# A minibinder on the strand edge and tail of an acyl-CoA hydrolase

An arginine near the C terminus stands out at this site, offering a positive charge and a long side chain to lie against. It belongs to the target, an acyl-CoA hydrolase from Pseudomonadota. The 79-residue starting binder meets this tail and pairs its own third strand with an exposed target strand.

Target sequence: MNLPSHQLTMTVLMTPDKTNFFGNVHGGDVLKLLDQVAYACASRYAGRHVVTLSVDQVTFKQPIHVGELLTFLASVNHTGTSSIEVGIKVIAENILTKVVRHVNSCFLTMVAMDENRKPIAVPKFIPTTPDEIRRNKSAILRKEMRKELEEKFNAIRVSPN

Starting binder: EEKKYELEAYQENLKDGRTRVTIFVYDLNNGGSLVYLKQKFFPSYLSFEDVKNYVKEIIKYLLKEGIIEKGKIKIIYYV

Backbone model:
């Protein structure tokens, strides 16, 4: 496989076991697929076991249906010291009509861990193409927004951190 | 009163001392289609009140973005 070290692609057929009675996908199954893709992308990039820290909010303007072919296009967008933001573009294809649509873009924050379950440094991601630069800038903004939201939540929580 | 959306909030206390909170929102008038998801790992165990406050912030976002309508959301907590 000749994929760049910061990219990964996964394609999955949406079978009935992943949907409710009406053919609408279960959130838990979508989350499982996102986590699997993000883990593979980030762990391959870092050369280390990674754990999920968060899945940024994801909206679905159009439902995902049984029988659709989903492609997950994952890329490392940004690295902190031990953190990796993986961006995932989700594309759905209706196999019968061949119509392809962009379902959403999802962002997961992963943290690389050593054998003692402590965060460990990752290789610094340096964007080079215009798309990589744009995604990196957006990831920096998302990181700042996540930090602000965390500070707001900690200011109002009733239990110790 | 008729509810158009269902928010499910899962609180899971993990073996390593963290809390995983997972949020799904479904459109009840469209066969329960998934319209929103989010997940966050907190570094310590959360109280039920903490989870309710977190959900309140998510609902504010959903209302602001027009994803749900005020008074039209049913909330279910799994703790």
């Amino acid at each position: 496989m000749n994929l760049p070290s910061h990219q990964l692609t996964m394609t999955v057929l949406m079978t009935p076991d992943k949907t409710n009675f009406f053919g609408n996908v279960h959130g838990g199954d979508v989350l499982k697929l996102l986590d699997q893709v993000a883990y593979a992308c980030a762990s391959r990039y870092a050369g280390r076991h990674v754990v999920t820290l968060s899945v940024d909010q994801v909206t679905f303007k159009q439902p995902i249906h049984v029988g659709e072919l989903l492609t997950f296009l994952a890329s490392v967008n940004h690295t902190g010291t031990s953190s990796i933001e993986v961006g995932i573009k989700v594309i759905a294809e209706n196999i019968l009509t061949k119509v392809v649509r962009h379902v959403n873009s999802c962002f997961l924050t992963m943290v690389a861990m050593d054998e003692n379950r402590k965060p460990i440094a990752v290789p610094k991601f340096i964007p080079t193409t215009p798309d990589e630069i744009r995604r990196n800038k957006s990831a920096i903004l998302r990181k700042e927004m996540r930090k602000e939201l965390e500070e707001k939540f900690n200011a109002i929580r009733v239990s110790p951190n | 009163e008729e509810k158009k959306y269902e928010l499910e909030a899962y609180q899971e206390n993990l073996k390593d001392g963290r809390t995983r909170v997972t949020i799904f929102v479904y459109d009840l008038n469209n066969g329960g289609s998934l319209v929103y998801l989010k997940q966050k790992f907190f570094p310590s165990y959360l109280s039920f009140e903490d989870v309710k406050n977190y959900v309140k912030e998510i609902i504010k976002y959903l209302l602001k973005e027009g994803i749900i309508e005020k008074g039209k959301i049913k909330i279910i907590y799994y703790v």

All structures and effects here are computed, not measured, with each outcome drawn from comparing predicted interfaces. Every design is built on the working design, the best so far, and judged against it.

## The paired strand

We begin with p.Leu37Tyr. Binder Leu37 lies against target Val30, Leu34, Val58 and Phe60, and its backbone hydrogen-bonds to that of Val58. Given this mutation, the binder is predicted to bind far worse. The model cannot place it reliably, perhaps because a large, hydroxyl-tipped ring fits this hydrophobic patch poorly.

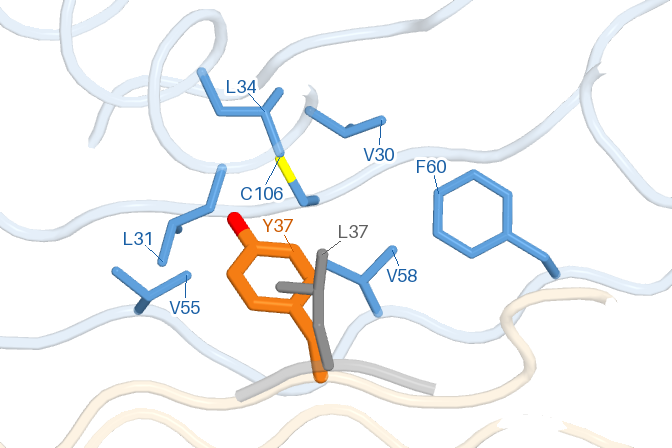
Binder p.Leu37Tyr near target Val30, Leu34, Val58 and Phe60, with the old side chain gray, the new one orange and target residues blue. In every panel, a dashed line is a polar contact in that particular model; only those that persist from model to model count as bonds in the text.

The next design combines p.Leu37Pro, at the same leucine, with p.Ile67Ser, in a binder loop touching target Thr59. It is predicted to perform far worse than the working design, and its placement is uncertain. Proline lacks the amide hydrogen used in strand pairing, though the serine may contribute too.

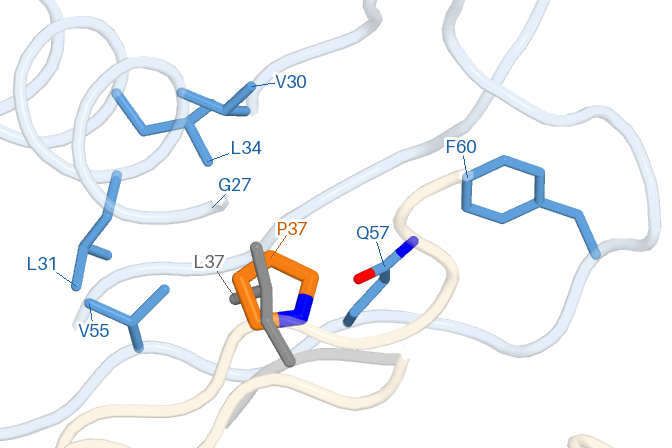
Binder p.Leu37Pro near target Val30, Leu34 and Phe60.

Now take p.Leu34Met with p.Tyr36Asp. Binder Leu34 touches target Gly27, Val30 and Phe60, while Tyr36 rests on target Gln57 and hydrogen-bonds to it. The pair leaves the predicted hold much looser, with no dependable binding mode. A more flexible side chain and a ring exchanged for a charge could each be responsible.

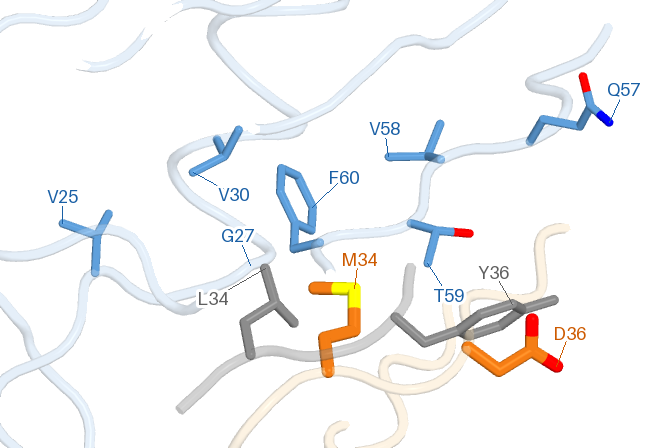
Binder p.Leu34Met and p.Tyr36Asp near target Val30, Gln57 and Phe60.

With p.Leu37Phe, the binder leucine beside target Val30 and Phe60 becomes a purely hydrophobic ring. As modelled, this one is probably far looser than the working design, and again has no trustworthy placement. Since phenylalanine fares like tyrosine, I suspect shape matters here beyond any effect of the hydroxyl.

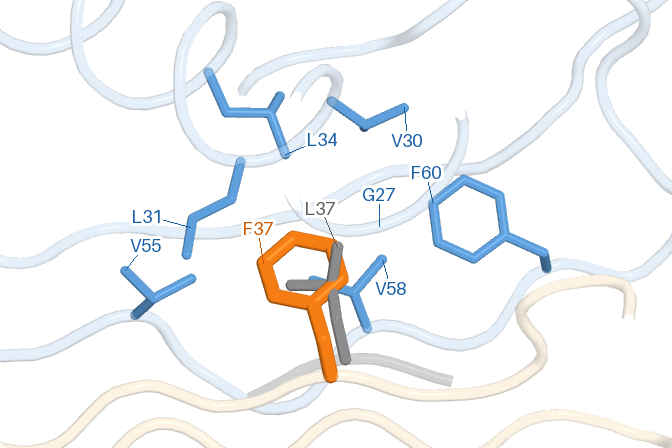
Binder p.Leu37Phe near target Val30, Leu34, Val58 and Phe60.

The mutations p.Ser33Asp and p.Phe42Met sit at opposite ends of the binder strand, where Ser33 touches target Asn24 and Pro63, and Phe42 meets target Phe153. With both, the binder is expected to bind far worse. The complex is too uncertain to read, so I cannot separate the added charge from the lost aromatic contact.

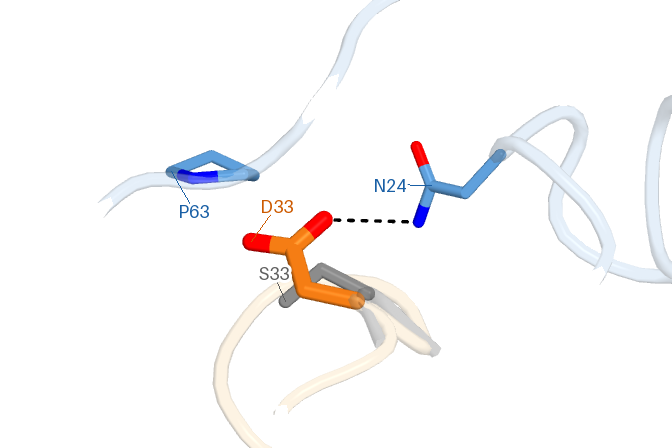
Binder p.Ser33Asp beside target Asn24 and Pro63.

In p.Leu37Lys, an amine replaces the binder leucine facing target Val30, Leu34, Val58 and Phe60. This variant is expected to perform far worse, and the model finds no convincing position for it. A charge among these nonpolar residues would presumably be costly to bury.

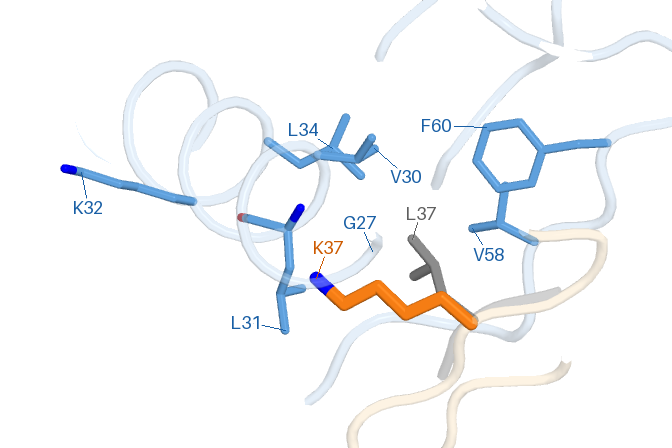
Binder p.Leu37Lys, laid onto the earlier design's pose, near target Val30, Leu34 and Phe60.

## The target's tail and the strand's outer face

The mutation p.Asp50Ile moves us to the binder helix. Asp50 forms a salt bridge with target Arg157, touches Val158, and hydrogen-bonds to the Val158 backbone and to Ser159. The change leaves the modelled hold looser. Ile50 makes no consistent contact, and binder Tyr45 loses its backbone bond to Arg157. New salt bridges from binder Lys38 and Lys40 to target Asp56 and Glu150 apparently cannot make up for the carboxylate.

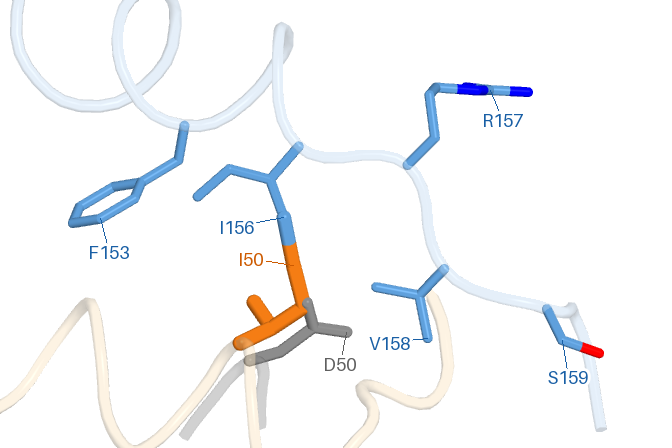
Binder p.Asp50Ile near target Arg157, Val158 and Ser159.

Next come p.Tyr36Phe and p.Ser44Asp. Binder Tyr36 hydrogen-bonds to target Gln57, and Ser44, in a loop, to target Arg157. The result is predicted to be tighter, and it becomes the working design. Phe36 lies against Gln57 and Thr59, binder Lys38 now hydrogen-bonds to Gln57, and Asp44 forms a salt bridge with Arg157. Charge pairing is an attractive explanation, but neither mutation is tested alone.

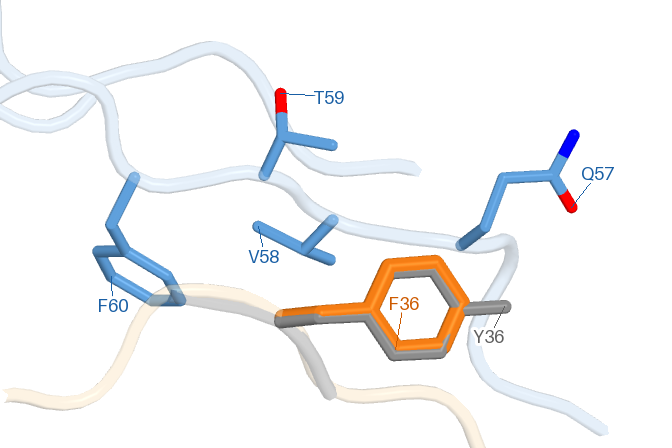
Binder p.Tyr36Phe near target Gln57 and Thr59.

On that background, consider p.Val35Trp with p.Lys38Val. Binder Val35 pairs with target Phe60 through the backbone, and Lys38 has its new bond to Gln57. Given both, the binder is predicted to bind far worse. Trp35 keeps the pairing, but Val38 only rests against Gln57, and the binder loop at Asn30 and Gly31 loses bonds to target Asn24 and Asn20. Either the bulky indole or the missing polar contact might shift the binder.

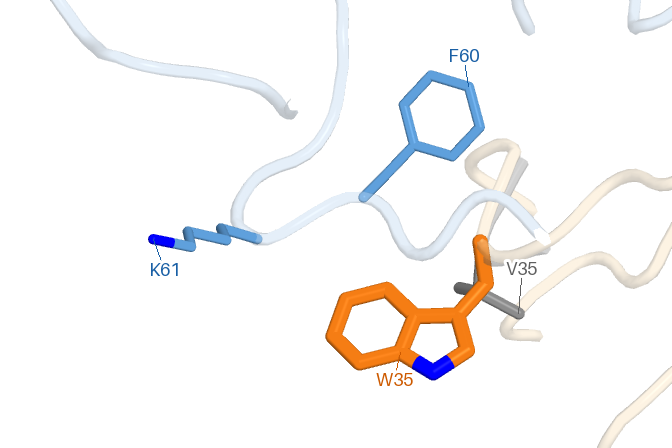
Binder p.Val35Trp beside target Phe60 and Lys61.

Another design joins p.Phe36Tyr to p.Phe41Lys. Binder Phe36 covers target Gln57 and Thr59, while Phe41 touches Thr52 and Leu53 and pairs with the Leu53 backbone. It is predicted to perform worse than the working design. Tyr36 keeps only Gln57, Lys41 keeps only Leu53, and binder Leu37 shifts from target Phe60 toward Leu31 and Val55. Thinner packing along the strand may be the cause, from either mutation.

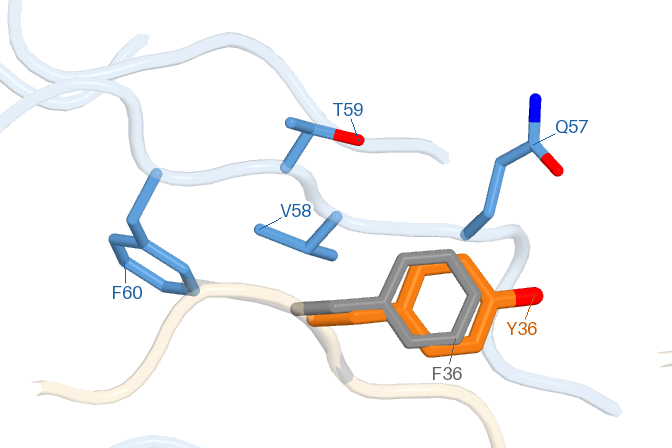
Binder p.Phe36Tyr near target Gln57 and Thr59.

## The binder's helix and loops

The mutation p.Leu62Val shortens a binder helix residue that has no regular contact with the target. It leaves the predicted hold looser. Val62 also stays clear, while binder Asp50 loses its bond to the target Val158 backbone. The contacts explain little, though valine's lower helix propensity could act indirectly.

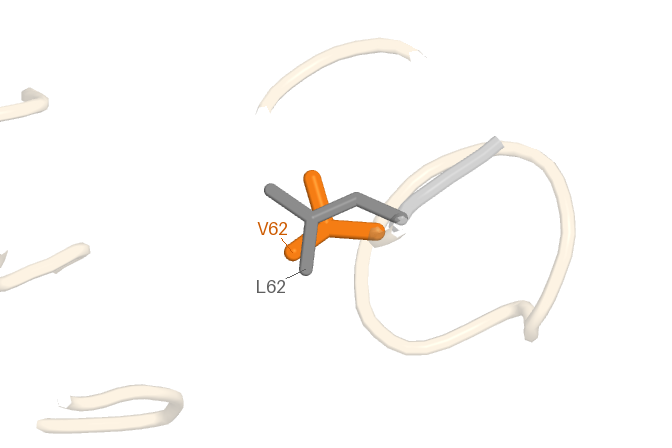
Binder p.Leu62Val, with no target residue close enough to draw.

Then we have p.Tyr26Gln with p.Asp50Asn. Binder Tyr26, on the second strand, hydrogen-bonds to the target Gly27 backbone, and Asp50 engages Arg157 and Val158. As computed, this pair is probably far looser. Gln26 loses touch with the target, and Asn50 lies against Arg157 without the salt bridge or the Val158 bond. Polar anchors seem to give way at both ends of the site, despite new salt bridges elsewhere.

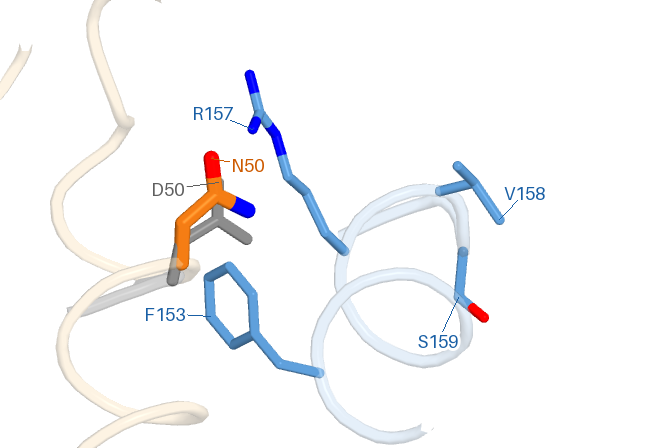
Binder p.Asp50Asn near target Arg157, Val158 and Ser159.

Both p.Gly31Tyr and p.Leu46Ala fall in binder loops. The Gly31 backbone bonds to target Asn20 and Asn24, and Leu46 currently rests on target Phe153. With these mutations, the binder is expected to bind far worse. Tyr31 keeps its bonds and reaches target Phe22, but Ala46 only grazes Arg157, and binder Phe41 loses its backbone pairing with target Leu53. Lost hydrophobic bulk or a strained glycine loop could account for this.

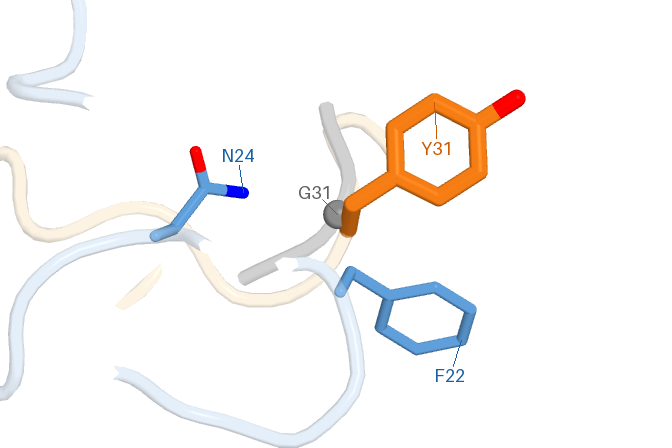
Binder p.Gly31Tyr near target Phe22 and Asn24.

## Along the strand and its flanks

With p.Leu37His we return to the binder leucine on the target's Val30, Leu34, Val58 and Phe60 patch. The variant is expected to perform far worse, and cannot be positioned with confidence. Histidine is both flat and polar, which fits the inference that this patch prefers a branched aliphatic side chain.

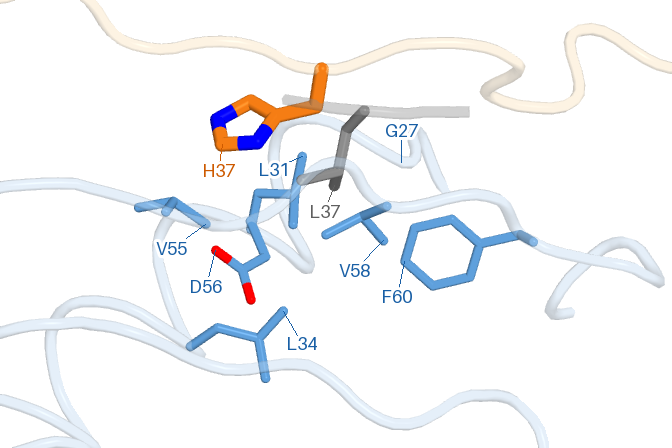
Binder p.Leu37His near target Leu34, Val58 and Phe60.

Here p.Ser33Thr accompanies p.Phe36Tyr. Binder Ser33 touches target Asn24 and Pro63, and Phe36 touches Gln57 and Thr59. Together they leave the modelled hold much looser. Thr33 retains only Pro63, Tyr36 merely brushes the target strand, and the binder's Asn30 and Gly31 loop loses hydrogen bonds. Threonine's extra methyl may crowd this corner, although the tyrosine could share the blame.

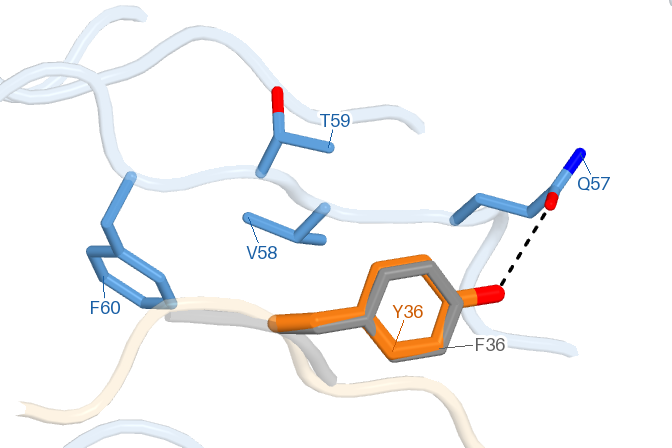
Binder p.Phe36Tyr near target Gln57, Val58 and Thr59.

Two conservative mutations follow, p.Lys40Arg and p.Phe41Tyr. In the working design, binder Lys40 forms a salt bridge with target Glu150, and Phe41 lies against Thr52 and Leu53. As modelled, the variant is probably looser. Arg40 touches Glu150 without bridging to it, while Tyr41 keeps the phenylalanine's contacts. The lost bridge is the visible difference, but the added hydroxyl may carry its own cost.

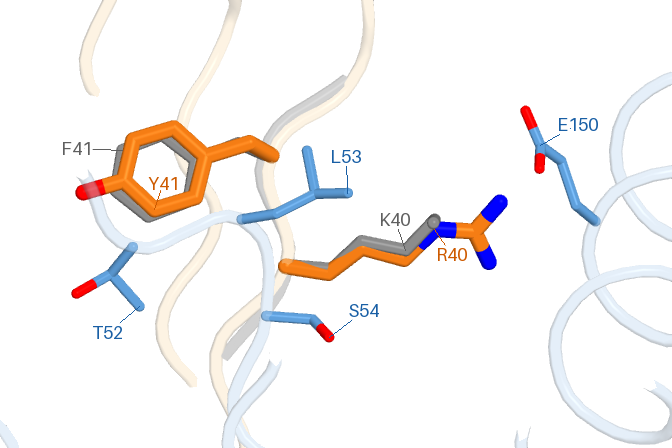
Binder p.Lys40Arg and p.Phe41Tyr near target Thr52, Leu53 and Glu150.

In p.Asp50Tyr, a ring replaces the binder carboxylate that engages target Arg157 and the Val158 backbone. Given this mutation, the binder is predicted to bind worse. Tyr50 leans on Arg157 but makes neither polar interaction. Binder Asp44 also loses its bridge to Arg157, and Phe42 leaves target Phe153, suggesting that Asp50 helps organize the tail.

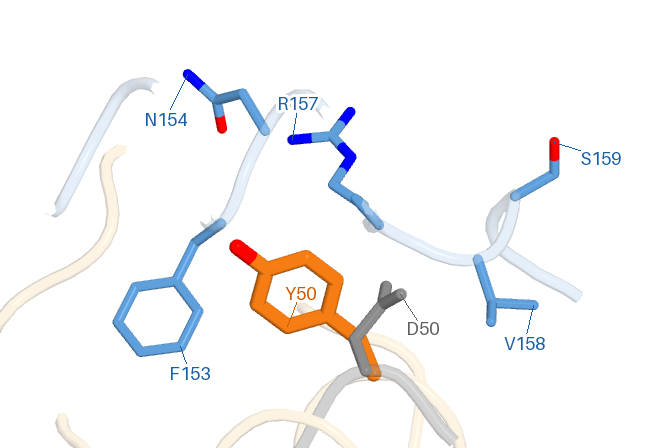
Binder p.Asp50Tyr near target Phe153, Arg157 and Val158.

The mutation p.Lys38His alters the binder lysine that rests on target Gln57 and hydrogen-bonds to it. This variant is predicted to perform better, and becomes the working design. His38 stays against Gln57 and bonds to the target Val55 backbone, while binder Glu57 gains a salt bridge with target Lys152. A compact, less flexible hydrogen-bonding group may suit the strand edge.

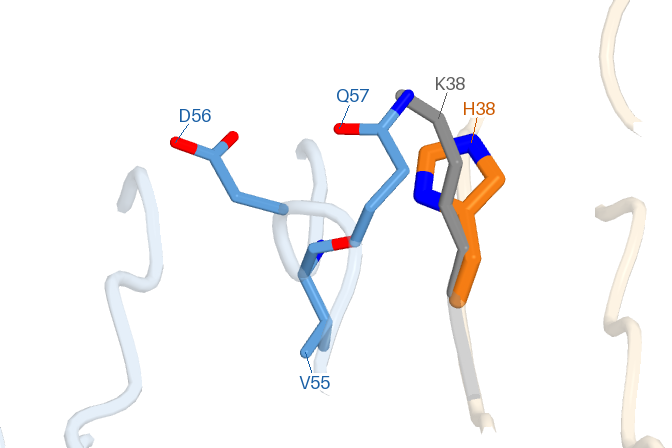
Binder p.Lys38His near target Val55, Asp56 and Gln57.

Now p.Gly31Asn is combined with p.Tyr61Arg. Binder Gly31 bonds to target Asn20 and Asn24, and Tyr61, on the helix, rests against target Gln57. The pair leaves the predicted hold looser. Asn31 keeps its backbone bonds and touches target Phe22, but binder Asn30 and Ser33 lose Asn24, and Arg61 only skims Gln57, Met145 and Leu149. The disturbed loop and the lost ring are both plausible causes.

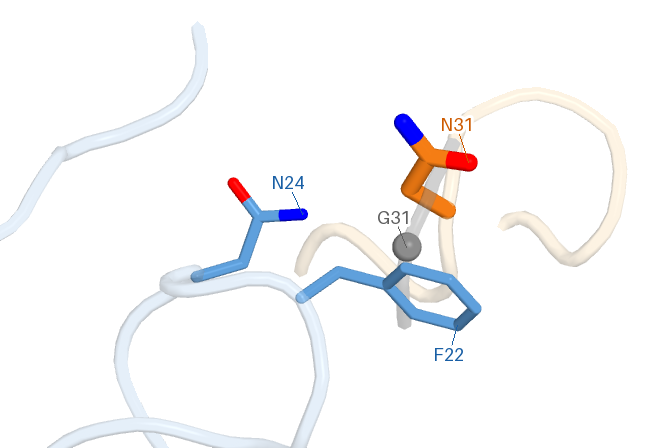
Binder p.Gly31Asn near target Phe22 and Asn24.

## The interface as a whole

The best design carries p.Tyr36Phe, p.Ser44Asp and p.Lys38His. It is predicted to bind far better than the starting binder, with a confidently modelled interface.

Final binder: EEKKYELEAYQENLKDGRTRVTIFVYDLNNGGSLVFLHQKFFPDYLSFEDVKNYVKEIIKYLLKEGIIEKGKIKIIYYV

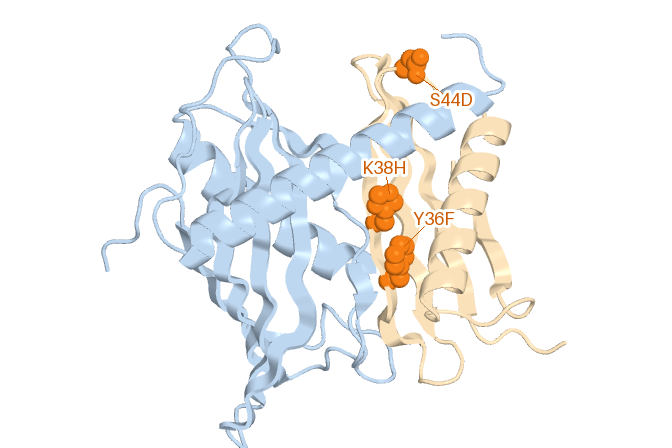
The whole final complex, with the target pale blue, the binder pale orange and side chains that differ from the start as orange spheres.

The predictions favor a binder strand whose residues 35, 37, 39 and 41 pair with the backbone of target Phe60, Val58, Val55 and Leu53. Position 37 should stay leucine, since the aromatic, polar and charged replacements tried all fare far worse in the models. Histidine is favored at 38, bonding to the target backbone. Phenylalanine at 36 belongs to the best combination, without separate evidence of its own.

At the tail, the predictions favor acidic partners for target Arg157: aspartate at binder position 50, which neither isoleucine nor tyrosine matches, and possibly at 44. Binder Phe42, Leu46 and Tyr54 give target Phe153 a hydrophobic cover. On the weaker evidence of paired mutations, keep binder Tyr26, Phe41 and Tyr61, and avoid enlarging Gly31 or Ser33 near target Asn24. Even shortening binder Leu62, away from the interface, is predicted to weaken binding.